The starting design is an 80-residue helical minibinder that lays its first two helices against a helical face of its target, an HTH tetR-type domain-containing protein.

Target sequence: MTTRKPRQTRAKVTVDTIIEAGFIAVALHGPSGTTTRHIAEIAGVSVGSLYEYFKNKEEIYDAMNHFFVREILDMITELTPTILQLELEPVIEMIFYTFSDLLKKNNDRYLTVLRYAGELQYDKYIPKIEQALMEVIMKYMMHNPKYLKINNLPVITYICINSGIFNVARHLILPNPYISFDEMVQGLTTMIMSYINTEMARSEEH

Starting binder: MKSFAEWFMEEFAKMPEEDRQAIIDLLLLLMSPYAKQDPEKVEEFEKAALEAYEKGDITKEDYEKLLKAVEKAKKIAEKR

Backbone model:
């Protein structure tokens, strides 16, 4: 009786275990202080076995970055059908809270990546997140064509995406003790909606 | 699962003419970084546009507008 798929699944499980151990090791030692021996020990594999999959710790860091970006892209894909059926204001709030939940997942695993982003070279992957958000917004606008009448639509889109990415990440990495995350989300959502409503009213004048 | 480019062509073909220029402006915002960072996505978009035109899903005028937008995005990336 066979209850498992050992060939392909076992290799993928080992790779995923090493990547997860990488997140743990970086949280404990920082990127500079982490060694492949630290990662292998946490993963429960030999150093020799680890080298069958990764040449050095920098390859593991790159895999950690790719894994995190894939989590974000999967989240966006999962949200998209719901987003296309909602009014814009709840869409904005849903995106912000869903990103927050993802970043806090697994004992703040991904916040560790953002805190060490320079050393992990994560900043190379931020444009992929921007691109995924731009694709969702394109889909939303094509399903809600009233927004296509907005003057300077590309400028508004650029500002809203980058403001959202920055404010969510910034507040989670380095929280303000006076301004809660909820207060920040409400303020930013109000700012975005006010901008959009003003530009829609201006386009109606012409 | 459809690529963004394939999805875009299907939805663009359904759009009223009055909305098309705004969509093309957003496409330029999206495609300009791709031309520099991920030229394969630009090539995928070009292929999808040609396939849509050859199948009769979009007009010659629509195809020419989309191709012009892609060419502009490539020129922006080259000016760096």
């Amino acid at each position: 009786m066979t209850t498992r798929k050992p060939r392909q699944t076992r290799a993928k499980v080992t790779v995923d275990t090493i990547i997860e151990a990488g997140f743990i090791a970086v949280a404990l030692h920082g990127p500079s202080g982490t060694t492949t021996r630290h990662i292998a020990e946490i993963a429960g594999v030999s150093v020799g076995s680890l080298y069958e999959y990764f040449k050095n710790k920098e390859e593991i860091y790159d895999a950690m970055n790719h894994f995190f970006v894939r989590e974000i892209l999967d989240m966006i894909t999962e949200l998209t059908p719901t987003i296309l059926q909602l009014e814009l204001e709840p869409v904005i709030e849903m995106i912000f809270y869903t990103f927050s939940d993802l970043l806090k997942k697994n004992n703040d695993r991904y916040l560790t990546v953002l805190r060490y982003a320079g050393e992990l070279q994560y900043d190379k992957y931020i444009p992929k997140i921007e691109q995924a958000l731009m694709e969702v917004i394109m889909k939303y606008m094509m399903h809600n064509p009233k927004y296509l009448k907005i003057n300077n639509l590309p400028v508004i889109t650029y500002i809203c995406i980058n403001s959202g990415i920055f404010n969510v990440a910034r507040h989670l990495i380095l929280p303000n003790p006076y301004i809660s995350f909820d207060e920040m989300v409400q303020g930013l959502t109000t700012m975005i909606m006010s901008y959009i409503n003003t530009e829609m009213a201006r386009s109606e004048e012409h | 699962m459809k690529s963004f480019a394939e999805w875009f062509m299907e939805e663009f073909a359904k759009m009223p003419e009055e909305d098309r220029q705004a969509i093309i402006d957003l496409l330029l915002l999206l495609m300009s970084p791709y031309a520099k960072q991920d030229p394969e996505k630009v090539e995928e978009f070009e292929k999808a546009a040609l396939e849509a035109y050859e199948k009769g899903d979009i007009t010659k005028e629509d195809y020419e507008k989309l191709l012009k937008a892609v060419e502009k995005a490539k020129k922006i990336a080259e000016k760096r």

Residues numbered above 80 belong to the target, and all substitutions are in the binder. The binder's Phe4, Trp7, Phe8, Met15, Ala22, Ile23, Leu26, Leu29 and Leu30 cover a largely hydrophobic patch around Met134, Met138, Met142 and Leu148, while its Tyr34 and Lys41 make polar contacts with Glu135. All structures and binding effects here are computed rather than measured.

## Design 1: Trp7→Met

Problem: Trp7, in helix 1, rests against Lys139, Met142 and His143. In the model, does Trp7→Met tighten or loosen the complex?

Solution: Neither; the modelled complex is about as tight, and the start remains the running best. Met7 keeps only Lys139, but the binder may compensate: its Glu11 reaches Met142 and His143, and its Met1 meets the target's Thr77.

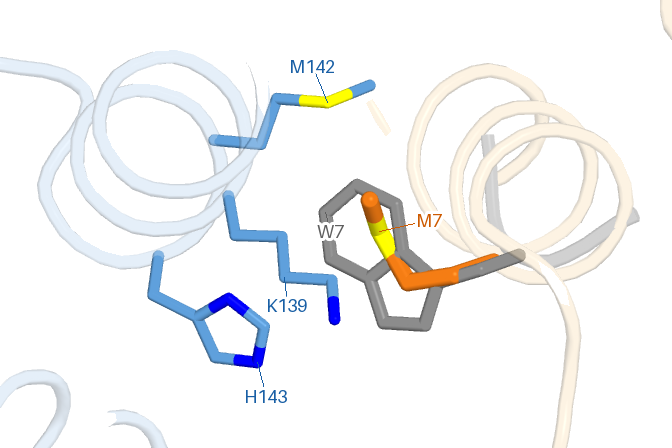
Trp7→Met, with the old side chain gray, the new one orange, and target residues Lys139, Met142 and His143 blue. Throughout, dashed lines are the polar contacts of just the one model drawn; only those that persist from model to model count as bonds in the text.

## Design 2: Met15→Trp

Problem: Met15, in a loop, touches Met142. How does Met15→Trp compare with the running best?

Solution: It is predicted to underperform. Trp15 adds Pro145 and Leu148, but the binder's Asp19 loses Leu148 and its Leu29 loses Tyr158. The bulky ring may nudge helix 2 out of place.

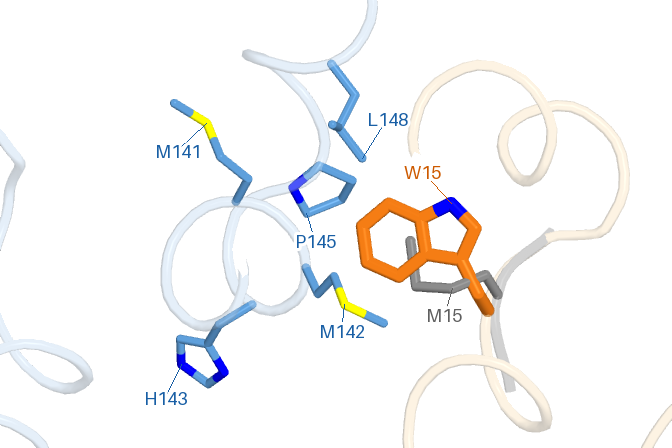
Met15→Trp beside target Met142, Pro145 and Leu148.

## Design 3: Tyr34→Phe

Problem: Tyr34, in helix 2, lies against Gln131 and hydrogen-bonds to Glu135. Does Tyr34→Phe make a better or a worse binder?

Solution: Neither; predicted binding stays comparable. The ring keeps Gln131, while the hydrogen bond disappears and the binder's Gln37 leaves Pro127. The hydroxyl seems dispensable here.

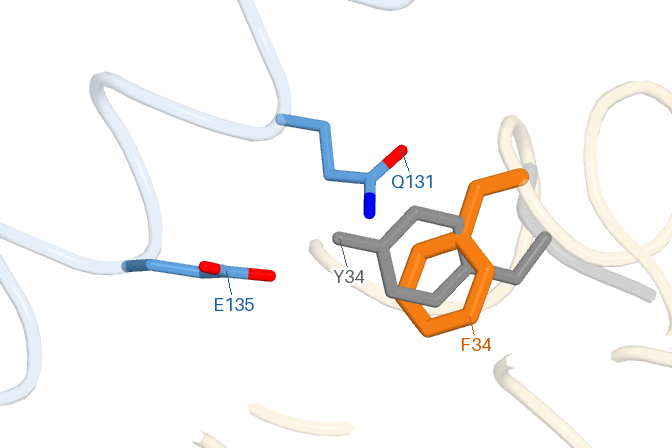
Tyr34→Phe with target Gln131 and Glu135.

## Design 4: Met1→Tyr

Problem: Met1, at the binder's tip, has no lasting target contact. Does Met1→Tyr tighten or loosen the modelled complex?

Solution: Neither, by this prediction. Tyr1 also finds no steady partner, probably because it lies outside the main interface.

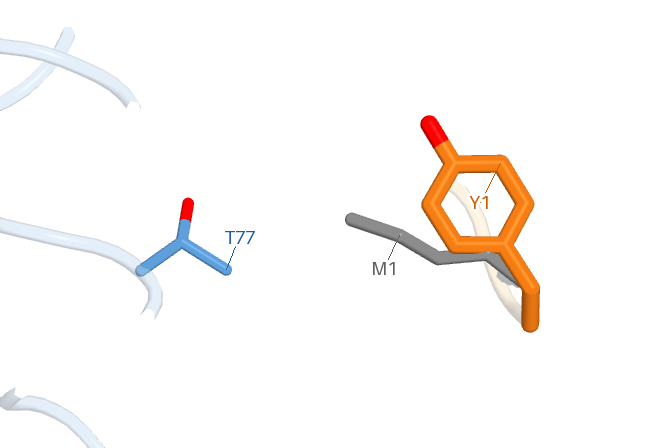
Met1→Tyr near target Thr77.

## Design 5: Glu11→Trp

Problem: Glu11, in helix 1, only grazes Met142 and His143. How does Glu11→Trp fare against the running best?

Solution: It is predicted to roughly match it. Trp11 settles against both residues, and the binder's Leu30 gains Met138. Extra coverage here apparently adds little.

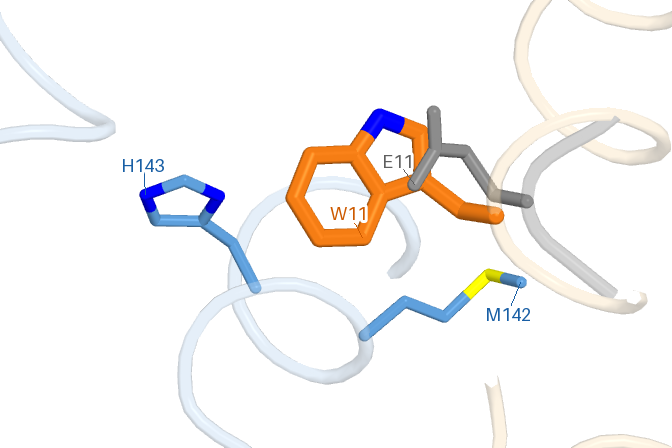
Glu11→Trp beside target Met142 and His143.

## Design 6: Leu26→Val

Problem: Leu26, midway along helix 2, presses against Met138, Met141 and Leu153. Would Leu26→Val give a better or a worse binder?

Solution: A far better predicted binder, which becomes the running best. Val26 merely brushes Met138, Leu148 and Leu153. The binder's Tyr34 now leans on Glu135, while its Asp19 loses Leu148 and its Leu29 loses Thr157 and Tyr158. A shorter side chain may relieve crowding and let the helix sit more comfortably.

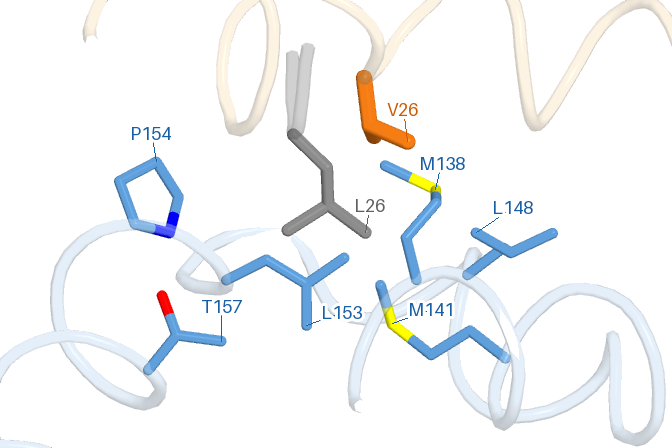
Leu26→Val among target Met138, Met141, Leu148 and Leu153.

## Design 7: Met15→Leu

Problem: With Val26 carried forward, the loop's Met15 still touches Met142. Does Met15→Leu tighten or loosen the complex?

Solution: It greatly loosens the modelled complex. Leu15 adds Leu148 and the binder's Asp19 gains a salt bridge to Lys149, though Tyr34 stops leaning on Glu135. As with tryptophan, a less pliable shape may fit worse than unbranched methionine.

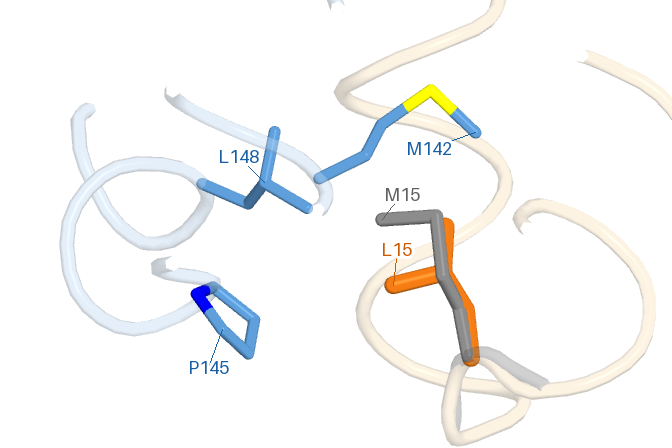
Met15→Leu near target Met142, Pro145 and Leu148, with the old binder overlaid on the new pose.

## Design 8: Ala22→Gly

Problem: Ala22, in helix 2, sits against Leu148. How does Ala22→Gly compare with the running best?

Solution: It is predicted to fall far behind. Gly22 hardly reaches Leu148. Removing the methyl group probably costs both a snug hydrophobic contact and helix stability.

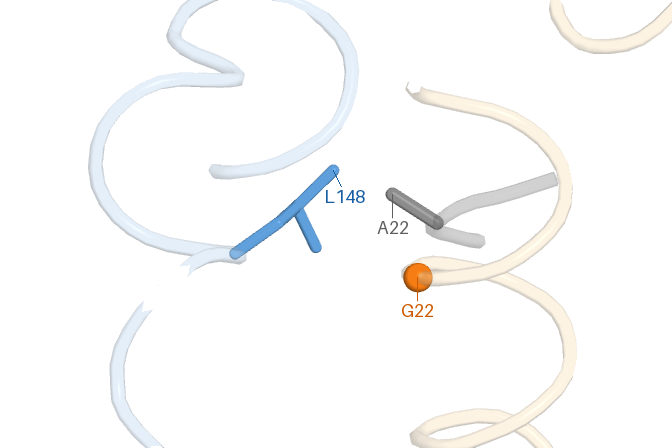
Ala22→Gly opposite target Leu148.

## Design 9: Pro33→Ser

Problem: Pro33, in helix 2, skims Gln131. Does Pro33→Ser make the binder better or worse?

Solution: Neither; it stays comparable in the model. Ser33 hydrogen-bonds to Gln131 through both backbone and side chain. Such bonds may do little more than replace bonds to water.

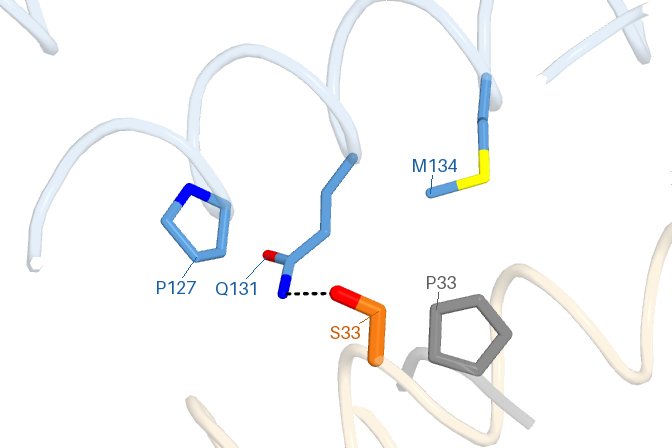
Pro33→Ser with target Pro127, Gln131 and Met134.

## Design 10: Glu11→Asp

Problem: In the running best, Glu11 hydrogen-bonds to His143. Does Glu11→Asp tighten or loosen the complex?

Solution: It loosens the modelled complex. Asp11 keeps that bond, touches Met142 and forms a salt bridge with Lys139, but the binder's Phe4 loses Lys139 and its Trp7 loses Met142. The shorter acid may gain its contacts at the expense of more useful aromatic packing.

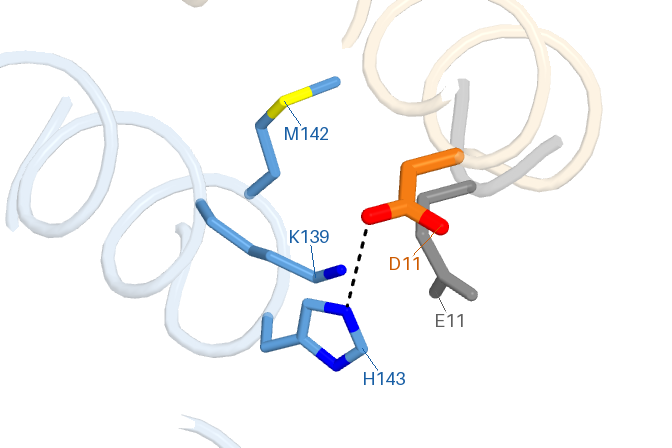
Glu11→Asp beside target Lys139, Met142 and His143.

## Design 11: Leu29→Phe

Problem: Leu29, in helix 2, rests on Pro154. How does Leu29→Phe fare against the running best?

Solution: It is expected to underperform. Phe29 keeps Pro154 without finding new partners, and the neighbouring Leu30 loses Glu135. The rigid ring may be too bulky for this face of the helix.

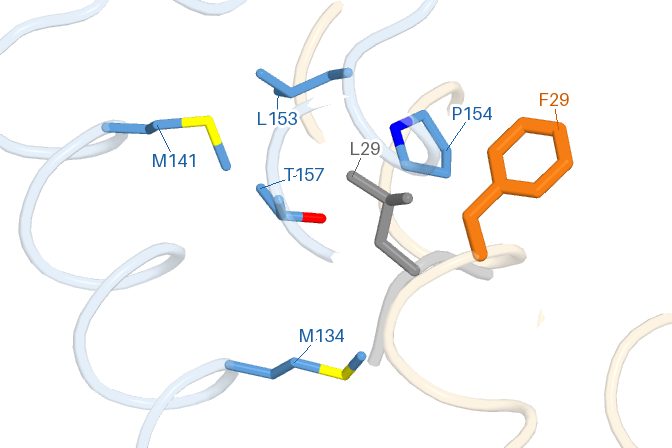
Leu29→Phe among target Met134, Leu153, Pro154 and Thr157.

## Design 12: Phe4→Asp

Problem: Phe4, in helix 1, covers Glu135, Met138 and Lys139. Would Phe4→Asp give a better or a worse binder?

Solution: A worse one, the model predicts. Asp4 pairs with Lys139 but gives up Met138 and brings a negative charge close to Glu135, which loses its contacts with the binder's Leu30 and Tyr34. Repulsion and lost packing probably outweigh the new salt bridge.

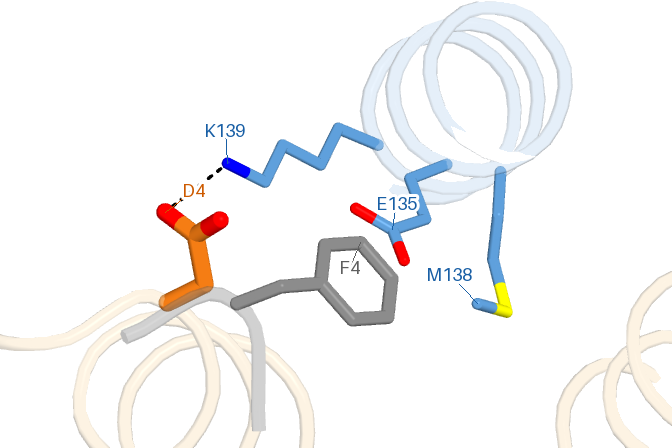
Phe4→Asp with target Glu135, Met138 and Lys139.

## Design 13: Met15→Ile

Problem: Met15 meets Met142 from the loop after helix 1. Does Met15→Ile tighten or loosen the complex?

Solution: The modelled complex is much looser. Ile15 keeps Met142 and adds Leu148, as leucine and tryptophan do. The contacts alone do not explain the loss, but all three results suggest a need for methionine's slender, flexible chain.

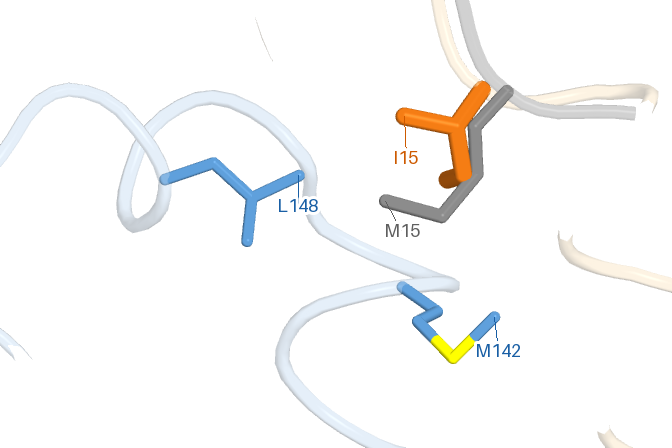
Met15→Ile near target Met142 and Leu148, with the old binder overlaid on the new pose.

## Design 14: Phe8→Ala

Problem: Phe8, in helix 1, lies across Met138 and Met142. How does Phe8→Ala compare with the running best?

Solution: It is predicted to do far worse. Ala8 loses Met138 and scarcely reaches Met142. Aromatic rings pack well against methionine, and new contacts from the binder's Glu11, Val26 and Leu27 apparently cannot make up for the gap.

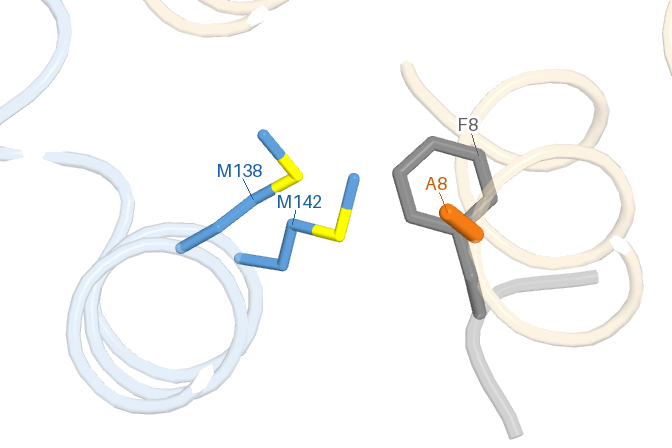
Phe8→Ala opposite target Met138 and Met142.

## Design 15: Asp38→Glu

Problem: Asp38, in the loop after helix 2, lightly brushes Gln131. Does Asp38→Glu make the binder better or worse?

Solution: Much worse, as modelled. Glu38 only grazes Lys128 and Gln131, while Glu135 loses both its salt bridge to the binder's Lys41 and its packing with Tyr34. The longer side chain may disturb the loop that positions them.

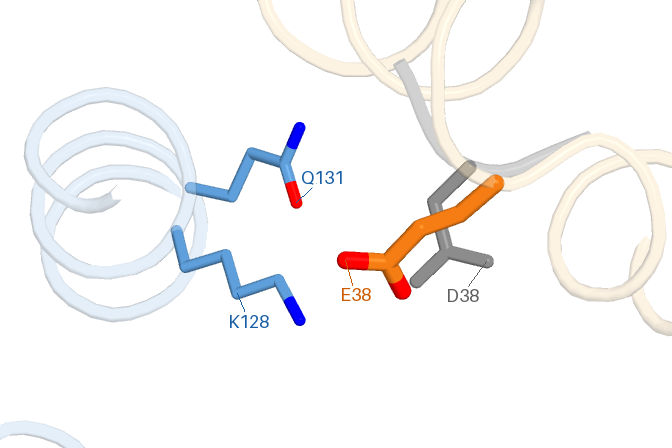
Asp38→Glu near target Lys128 and Gln131.

## Design 16: Asp38→Gly

Problem: Asp38→Gly removes the same loop side chain from beside Gln131. Does it tighten or loosen the complex?

Solution: It loosens the modelled complex. Gly38 makes no lasting target contact, and the same Lys41 and Tyr34 interactions vanish. Since lengthening and removal both hurt, aspartate probably helps set the loop's shape.

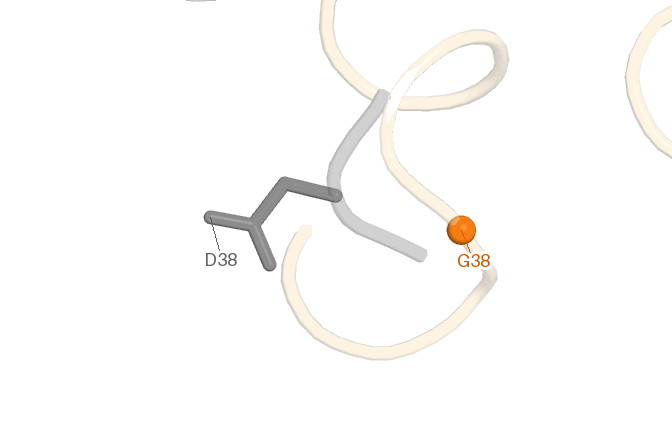
Asp38→Gly, with the old binder overlaid on the new pose and no target residue near enough to draw.

## Design 17: Trp7→Tyr

Problem: Trp7 spans Lys139, Met142 and His143. How does Trp7→Tyr fare against the running best?

Solution: It is predicted to outperform it and becomes the running best. Tyr7 keeps Lys139 and hydrogen-bonds to His143, while the binder's Glu11 takes over Met142. A smaller ring with a polar tip may suit this rim, a combination that methionine lacks.

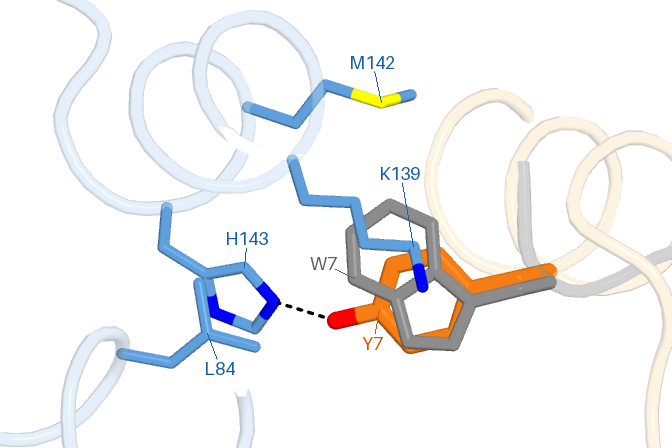
Trp7→Tyr with target Leu84, Lys139, Met142 and His143.

## Design 18: Val26→Leu

Problem: With Tyr7 carried forward, Val26 rests against Leu153. Would Val26→Leu give a better or a worse binder?

Solution: A far worse predicted binder. Leu26 reaches Met134, Met138, Leu153, Pro154 and Thr157, but the binder's Ile23 loses Leu148, Asp19 loses Pro145 and Tyr34 stops leaning on Glu135. Leucine again seems to crowd the centre, touching more while fitting less well.

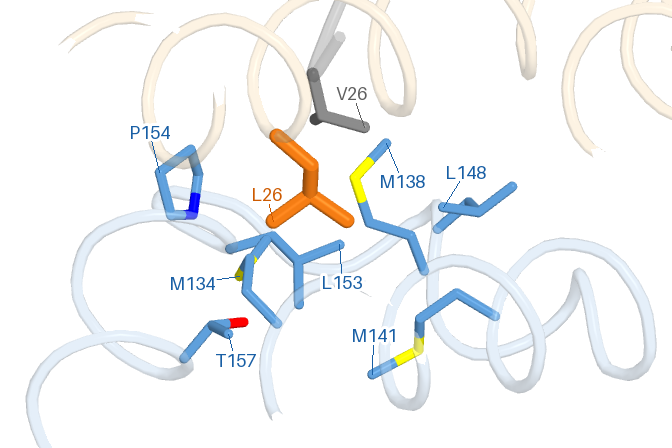
Val26→Leu among target Met134, Met138, Leu153, Pro154 and Thr157.

## What this target wants

The best design overall carries Leu26→Val and Trp7→Tyr. It is predicted to bind far better than the start, and its interface is modelled with confidence.

Final binder: MKSFAEYFMEEFAKMPEEDRQAIIDVLLLLMSPYAKQDPEKVEEFEKAALEAYEKGDITKEDYEKLLKAVEKAKKIAEKR

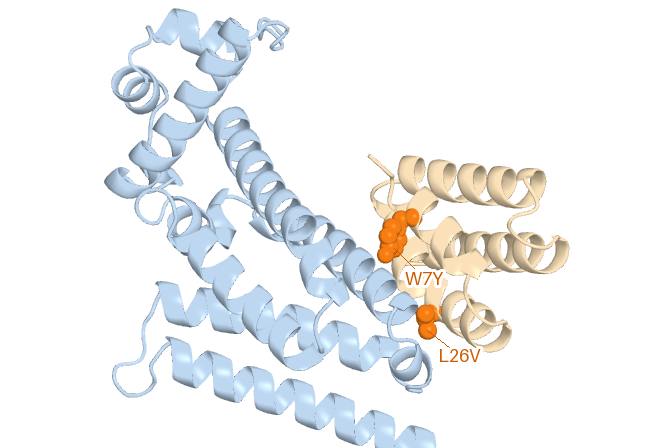
The final complex, with the target pale blue, the binder pale orange, and the substituted Tyr7 and Val26 as orange spheres.

The predictions favor a hydrophobic binder face closely sized to the target's methionine-rich patch. That means aromatic rings at Phe4 and Phe8, flexible Met15 against Met142, Ala22's methyl against Leu148, compact Val26 by Leu153, and leucine over phenylalanine at position 29. The binder's Ile23 and Leu30 complete this face but are untested.

At the rim, they favor Tyr7 bonding to His143, Lys41 pairing with Glu135, and aspartate at position 38, which forms a salt bridge with Lys128 in the final model. Binder positions 1, 33 and 34 tolerate the substitutions tried, and position 11 accepts tryptophan but suffers with aspartate.

They argue against extra bulk at positions 26 and 29, branched or large replacements for Met15, trimming Phe8 or Ala22, and an acid at position 4 beside Glu135. On this surface, added contacts are a poor guide to predicted binding, and fit appears to matter more.